Our starting design was an 81-residue helical minibinder, modeled with its second and third helices lying against the target, an Mtc1 family protein.

The target sequence: MAWTWRFEKSDGTEVPPAVEPEEFTTQGDAESWIGEVWKELLEGGVEQVHLFEDTTKIYGPMSLKADQG

The starting binder: SRREAEALARARPRAMRRLARERRVSPRVAEQFAQADRTVERMARLGLGEPQAVRNWARALARAVGVSDREADRLLDEYAQ

Backbone model:
């Protein structure tokens, strides 16, 4: 099973990330990666992300922006 | 602040467990919540989680089980007291 992130602007438009995306074998690894790189993703134009297991969305959108609830 | 992020990270597992029980989520969804809780705690201890980031993550998990952002926020605030 492959765990991946989808990267978007706040309006749902897909954005290529500035950090090379990876496929992960576990949810924990995918989540640790996002926690390590999310500031770089935000600086590169990504405003929200979704977590997928294969083609099934697990959760999202998750905002990376600090100034909105 | 780092203290706020740590407080929210500690409160989040309690809030998410309550949501999981109230929504009667499947064991697989409960495990997904537990894994995300462990990740959030680690990030907060490393200084990588801002309070809004911890809150945004909780909101995303809550939406996955049909719980509004407002309800997620209220539970987080309750347990962060």
């Amino acid at each position: 099973m492959a765990w991946t992130w989808r990267f978007e602007k706040s309006d749902g438009t897909e954005v290529p990330p500035a950090v090379e995306p990876e496929e992960f074998t576990t949810q924990g690894d995918a989540e640790s990666w996002i926690g390590e790189v999310w500031k770089e993703l935000l600086e590169g134009g990504v405003e929200q992300v979704h977590l997928f297991e294969d083609t099934t969305k697990i959760y999202g959108p998750m905002s990376l922006k600090a100034d909105q609830g | 602040s780092r203290r706020e992020a740590e407080a929210l990270a500690r409160a989040r597992p309690r809030a998410m467990r309550r949501l999981a029980r109230e929504r009667r989520v499947s064991p697989r969804v409960a495990e997904q919540f537990a894994q995300a809780d462990r990740t959030v705690e680690r990030m907060a201890r490393l200084g990588l989680g801002e309070p809004q980031a911890v809150r945004n993550w909780a909101r995303a998990l809550a939406r996955a089980v049909g719980v509004s952002d407002r309800e997620a926020d209220r539970l987080l605030d309750e347990y962060a007291q």

All structures and binding outcomes here were computed, and none has been tested by experiment.

The binder's helix 2 ran along the target helix bearing Gln27, Glu31 and Ser32. Helix 3 set the binder's Trp57 among the target's Glu31, Ile34, Tyr59 and Met62, and hydrogen-bonded to the backbone of a target loop. This design was our initial running best.

The first variant was Glu50Tyr, in the loop between those binder helices, where the glutamate formed a salt bridge with target Lys39. Our calculations indicated that the substitution disfavored complex formation. No reliable pose emerged, so I couldn't tell whether the lost charge or the added bulk mattered.

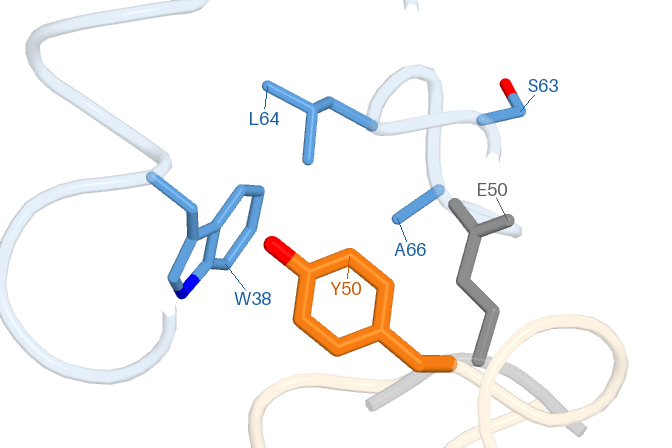
Glu50Tyr near target Trp38, Leu64 and Ala66, with the old binder laid onto the new pose, the old side chain gray, the new one orange and target residues blue. The close-ups each come from a single predicted structure, whose polar contacts are dashed; the discussion ignores those that don't recur across predictions.

Next came Gln35Tyr in helix 2, where the glutamine rested against target Gln27 and Gly28. When assessed, this binder was predicted to underperform the running best. Its placement was uncertain, but a rigid ring may fit poorly so close to the target helix.

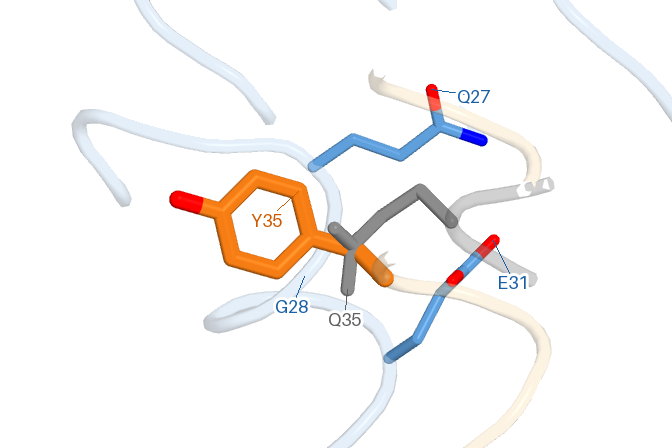
Gln35Tyr with target Gln27, Gly28 and Glu31.

One turn along, Thr39Asn replaced a threonine that leaned on target Glu31. This binder was a weaker predicted hit than the running best. It had no dependable pose; perhaps the site prefers a branched side chain with some nonpolar surface.

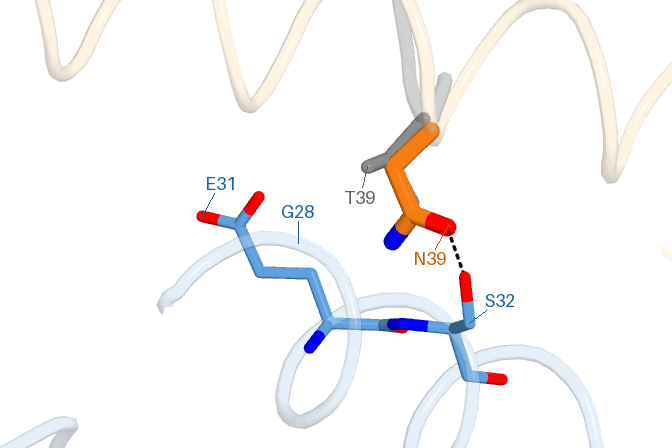
Thr39Asn with target Gly28, Glu31 and Ser32.

Ala36Thr enlarged a helix 2 residue that only grazed target Gln27 and Glu31. When this substitution was made, predicted binding went up. The threonine hydrogen-bonded to both residues and lay against Glu31, which probably outweighed the contacts that helix 3 lost with target Trp38 and Ser63. This variant became the running best.

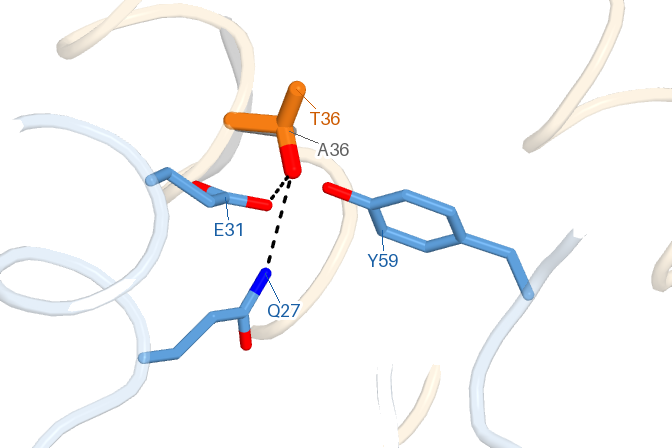
Ala36Thr with target Gln27, Glu31 and Tyr59.

In helix 3, Leu61Gln changed a leucine that sat against target Tyr59. I'd call this one a big winner for predicted binding, and it was carried forward. The glutamine touched the same tyrosine, so the contacts alone didn't explain the gain. An amide may suit the polar surroundings near target Glu31 better than leucine did.

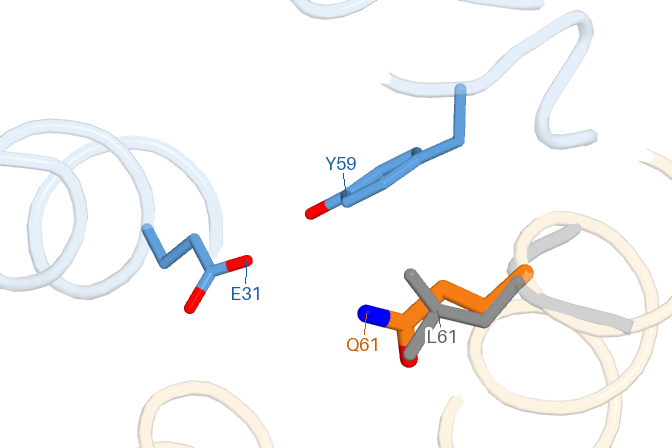
Leu61Gln with target Glu31 and Tyr59.

Arg42Leu and Trp57Met came together. The arginine in helix 2 by then only brushed target Ser32, while the tryptophan filled its site and hydrogen-bonded to target Tyr59. Our calculations indicated that the pair strongly disfavored complex formation. No trustworthy pose remained. I suspected the loss of the broad indole ring, though the two effects couldn't be separated.

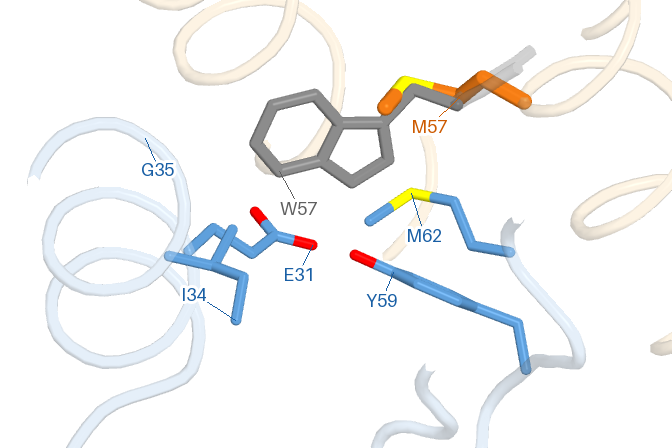
Trp57Met with target Glu31, Ile34, Tyr59 and Met62.

Asn56Thr altered a helix 3 residue that hydrogen-bonded to the backbone of target Ser63 and Lys65. On assessment, the binder was predicted to fall far short of the running best. Threonine touched target Met62 and Ser63 but made neither bond, and binder Glu50 lost contact with target Trp38. The target loop probably needs the reach and geometry of asparagine's amide.

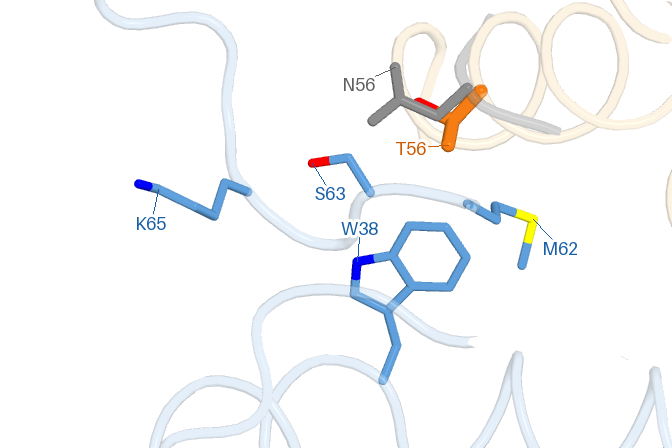
Asn56Thr with target Met62, Ser63 and Lys65.

The next variant combined Gln32Thr with Trp57Phe, a smaller ring in the tryptophan's site. Binder Gln32, in helix 2, touched target Gln27 and Ile58, with a backbone hydrogen bond to the former. This binder was a weaker computed hit than the running best. Threonine kept that bond and the Ile58 contact, while phenylalanine kept the tryptophan's neighbors but couldn't hydrogen-bond to target Tyr59. Either that loss or reduced packing against target Gln27 could have been responsible.

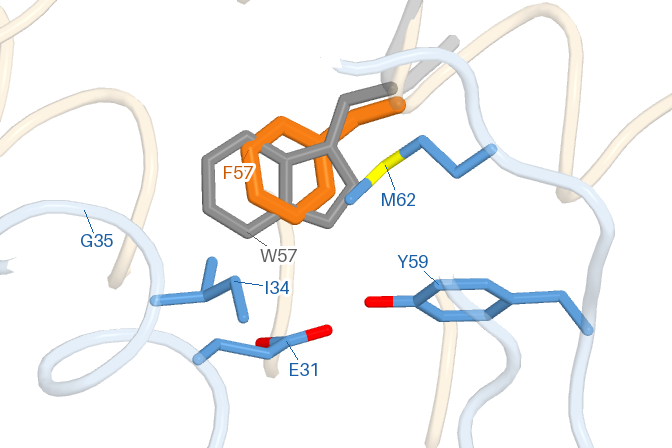
Trp57Phe with target Glu31, Ile34, Tyr59 and Met62.

Gln32Arg changed the same glutamine, alongside Gln61Ala, which shortened the side chain resting on target Tyr59. With both substitutions made, predicted binding went down sharply. Arginine added a salt bridge to target Glu53, but alanine made no lasting contact. Removing binder Gln61 seemed the likelier cause, given how much that position had mattered earlier.

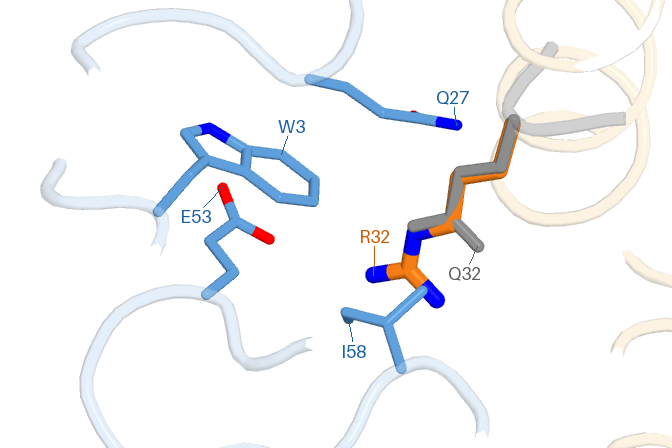
Gln32Arg with target Gln27, Glu53 and Ile58.

Gln32Arg then appeared with Ala20Ile, at a helix 1 position that made no steady contact with the target. I'd call this pair a loser for predicted binding. Arginine again reached target Glu53, and isoleucine stayed off the interface. The contacts offered no clear explanation, although a bulkier residue might have disturbed the binder's own packing.

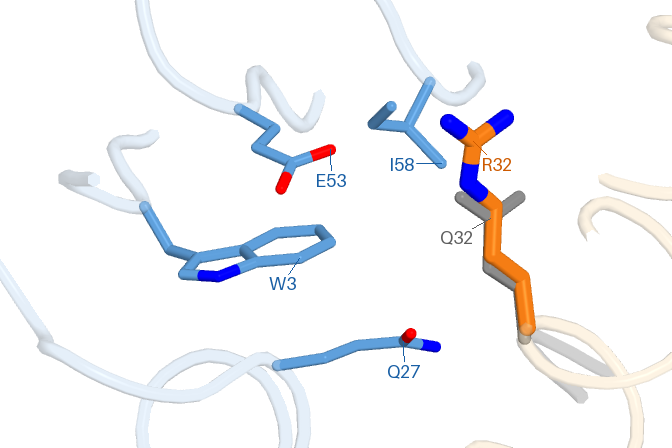
Gln32Arg with target Trp3, Gln27, Glu53 and Ile58.

Glu50Arg reversed the charge of the loop residue beside target Trp38 and Lys39, while Ala60Val enlarged a helix 3 residue lying against target Met62. Our calculations indicated that together they strongly disfavored complex formation. The binder couldn't be placed reliably. Repulsion from target Lys39 and crowding at target Met62 were both plausible.

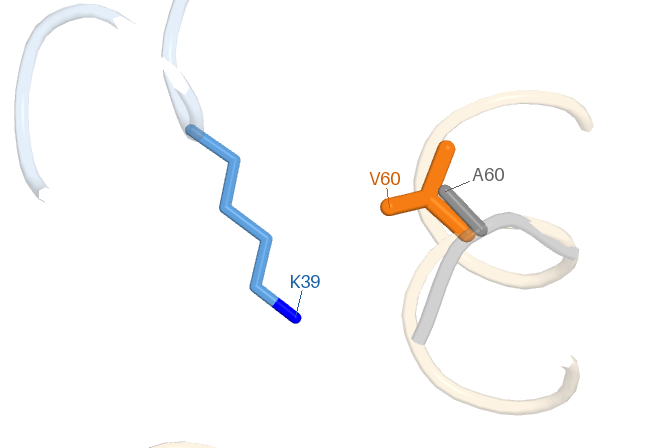
Ala60Val with target Lys39, the old binder laid onto the new pose.

Trp57Lys and Arg63Ile replaced the central tryptophan and a helix 3 arginine that hydrogen-bonded to the backbone of target Pro61. Once assessed, this binder was expected to underperform the running best by a wide margin. It found no convincing pose. A charge in the tryptophan's largely nonpolar site was probably costly, and losing the arginine may have contributed.

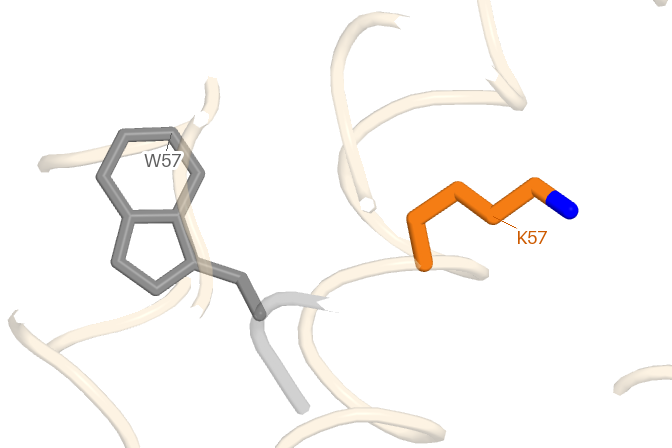
Trp57Lys, the old binder laid onto the new pose, with no target residue close enough to draw.

Gly49Leu in the loop and Ala53Ile in helix 3 changed two residues that had no steady hold on the target at this stage. The binder with both was a stronger predicted hit and became the running best. Isoleucine nestled against target Trp38, Leu64 and Ala66, while leucine just skimmed target Gly35 and Trp38. Covering this hydrophobic patch likely helped, though neither substitution was tested alone. Binder Glu50 lost its salt bridge to target Lys39, so that bridge was apparently dispensable here.

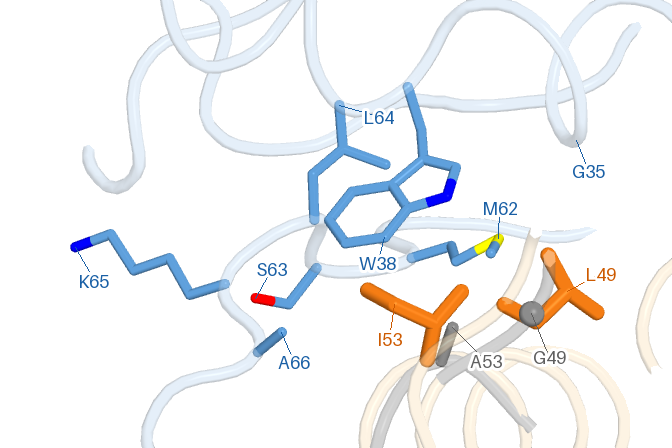
Ala53Ile and Gly49Leu with target Gly35, Trp38, Leu64 and Ala66.

Back in helix 2 came Gln35Glu and Thr39Ile. The glutamine touched target Gln27 and Gly28, and the threonine touched target Glu31 and Ser32. When both were substituted, predicted binding stayed put, so neither was kept. Glutamate held the same contacts, and isoleucine lay against target Gly28 and Glu31. Each roughly preserved the old shape, which may explain the tolerance.

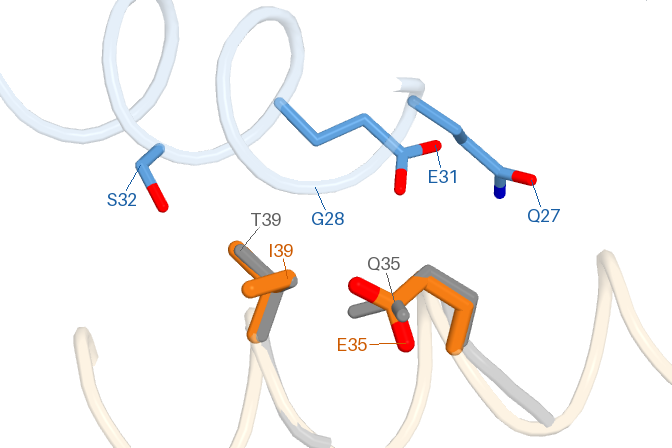
Thr39Ile and Gln35Glu with target Gln27, Gly28, Glu31 and Ser32.

Trp57Thr and Arg63Pro revisited the binder residues that hydrogen-bonded to target Tyr59 and Pro61. I'd call the combination a loser for modeled binding. Threonine reached only target Met62, proline made no lasting contact, and binder Ala64 came away from target Tyr59. An underfilled site, the missing bonds and proline's strain on the helix could all have played a part.

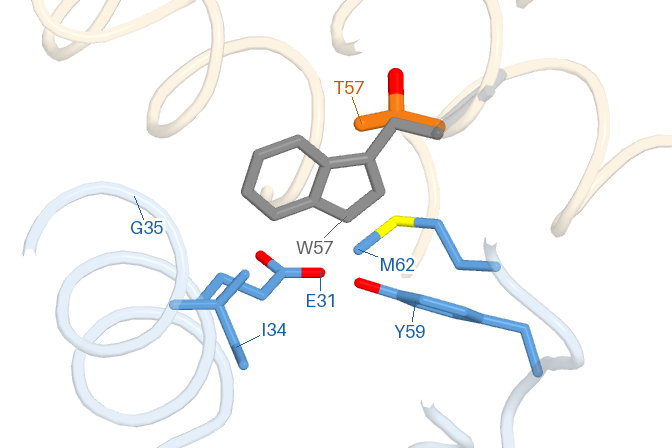
Trp57Thr with target Glu31, Ile34, Tyr59 and Met62.

Then Gln32Arg was tried alone, replacing a glutamine whose only target partner at this point was Gln27. Our calculations indicated that it was neutral toward complex formation, and it wasn't kept. Arginine added contact with target Ile58 and the salt bridge to target Glu53, whose benefit may have been offset by the cost of shedding water. This suggested that its earlier companions, Gln61Ala and Ala20Ile, lay behind those losses, although the running best had since changed.

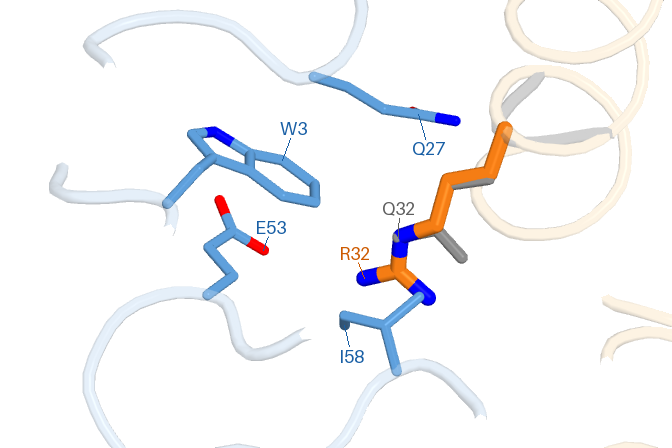
Gln32Arg beside target Trp3, Gln27, Glu53 and Ile58.

Ile53Leu and Gln61His changed the isoleucine on target Trp38, Leu64 and Ala66, and the glutamine on target Tyr59. This binder was a weaker predicted hit than the running best. Leucine no longer reached Ala66, while histidine still touched Tyr59. Exact shape may matter at either site, but the pair couldn't tell us which.

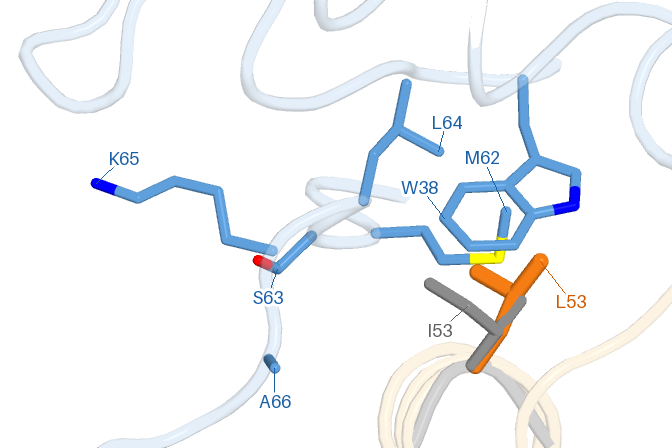
Ile53Leu with target Trp38, Leu64 and Ala66.

Met43Arg replaced a helix 2 methionine lying over target Ser32 and Gly35. When assessed, the binder was predicted to perform like the running best, so methionine stayed. Arginine touched target Ser32 and hydrogen-bonded to its backbone but gave up Gly35, plausibly an even trade.

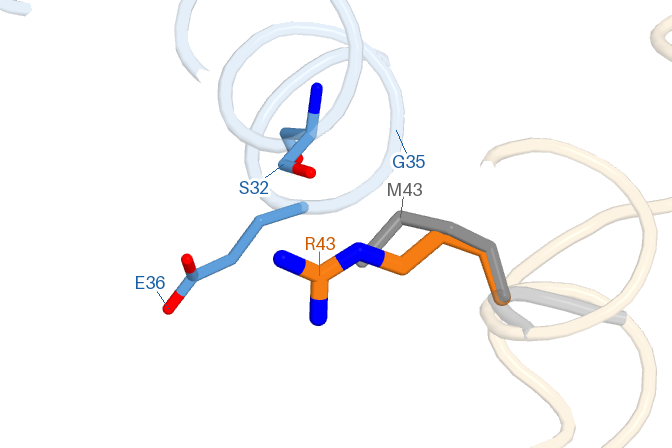
Met43Arg with target Ser32, Gly35 and Glu36.

Leu48Met changed a loop residue that made a backbone hydrogen bond to target Trp38. With this substitution, predicted binding held steady, and leucine was retained. Methionine preserved the bond and added contact with target Glu36. A bond made through the backbone probably depends little on the side chain.

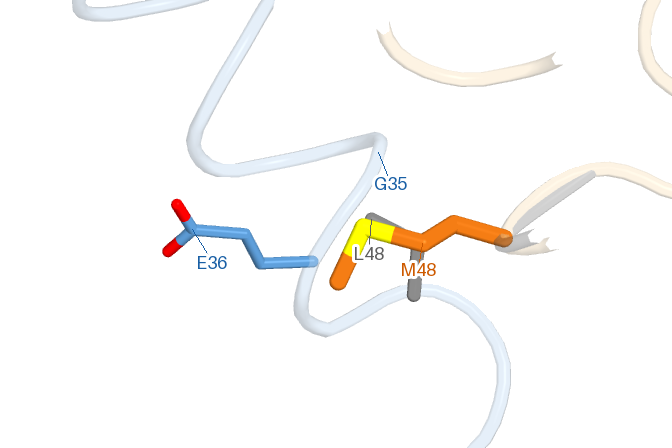
Leu48Met with target Gly35 and Glu36.

The best design overall therefore carried Ala36Thr, Gly49Leu, Ala53Ile and Leu61Gln, and its predicted binding ranked far above that of the start.

Its sequence: SRREAEALARARPRAMRRLARERRVSPRVAEQFAQTDRTVERMARLGLLEPQIVRNWARAQARAVGVSDREADRLLDEYAQ

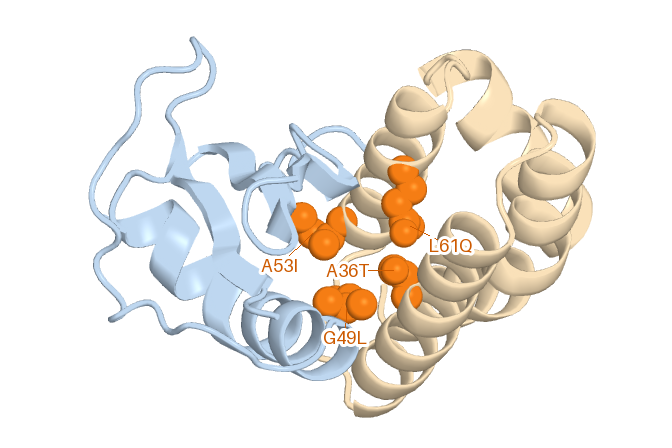
The whole final complex, with the target pale blue, the binder pale orange and the side chains that differ from the start as orange spheres.

So what did this target want from a binder? On helix 3, the predictions favored tryptophan at position 57, covering target Ile34 and Met62 while hydrogen-bonding to target Tyr59. Around it they favored glutamine at 61 and an asparagine at 56 that could bond to the target loop's backbone. Isoleucine at 53, together with leucine at 49 in the binder's loop, suited the hydrophobic patch around target Trp38. On helix 2, they favored threonine at 36, a small polar partner for target Gln27 and Glu31.

The predictions left room for arginine at binder position 32 or 43, methionine at 48, and glutamate at 35 paired with isoleucine at 39, though none brought a gain. They argued against tyrosine at 35 or 50, asparagine at 39 and threonine at 56. Every variant that replaced binder Trp57, Ala60, Gln61 or Arg63 also lost predicted binding, always alongside a second substitution, so the cautious choice would be to keep all four.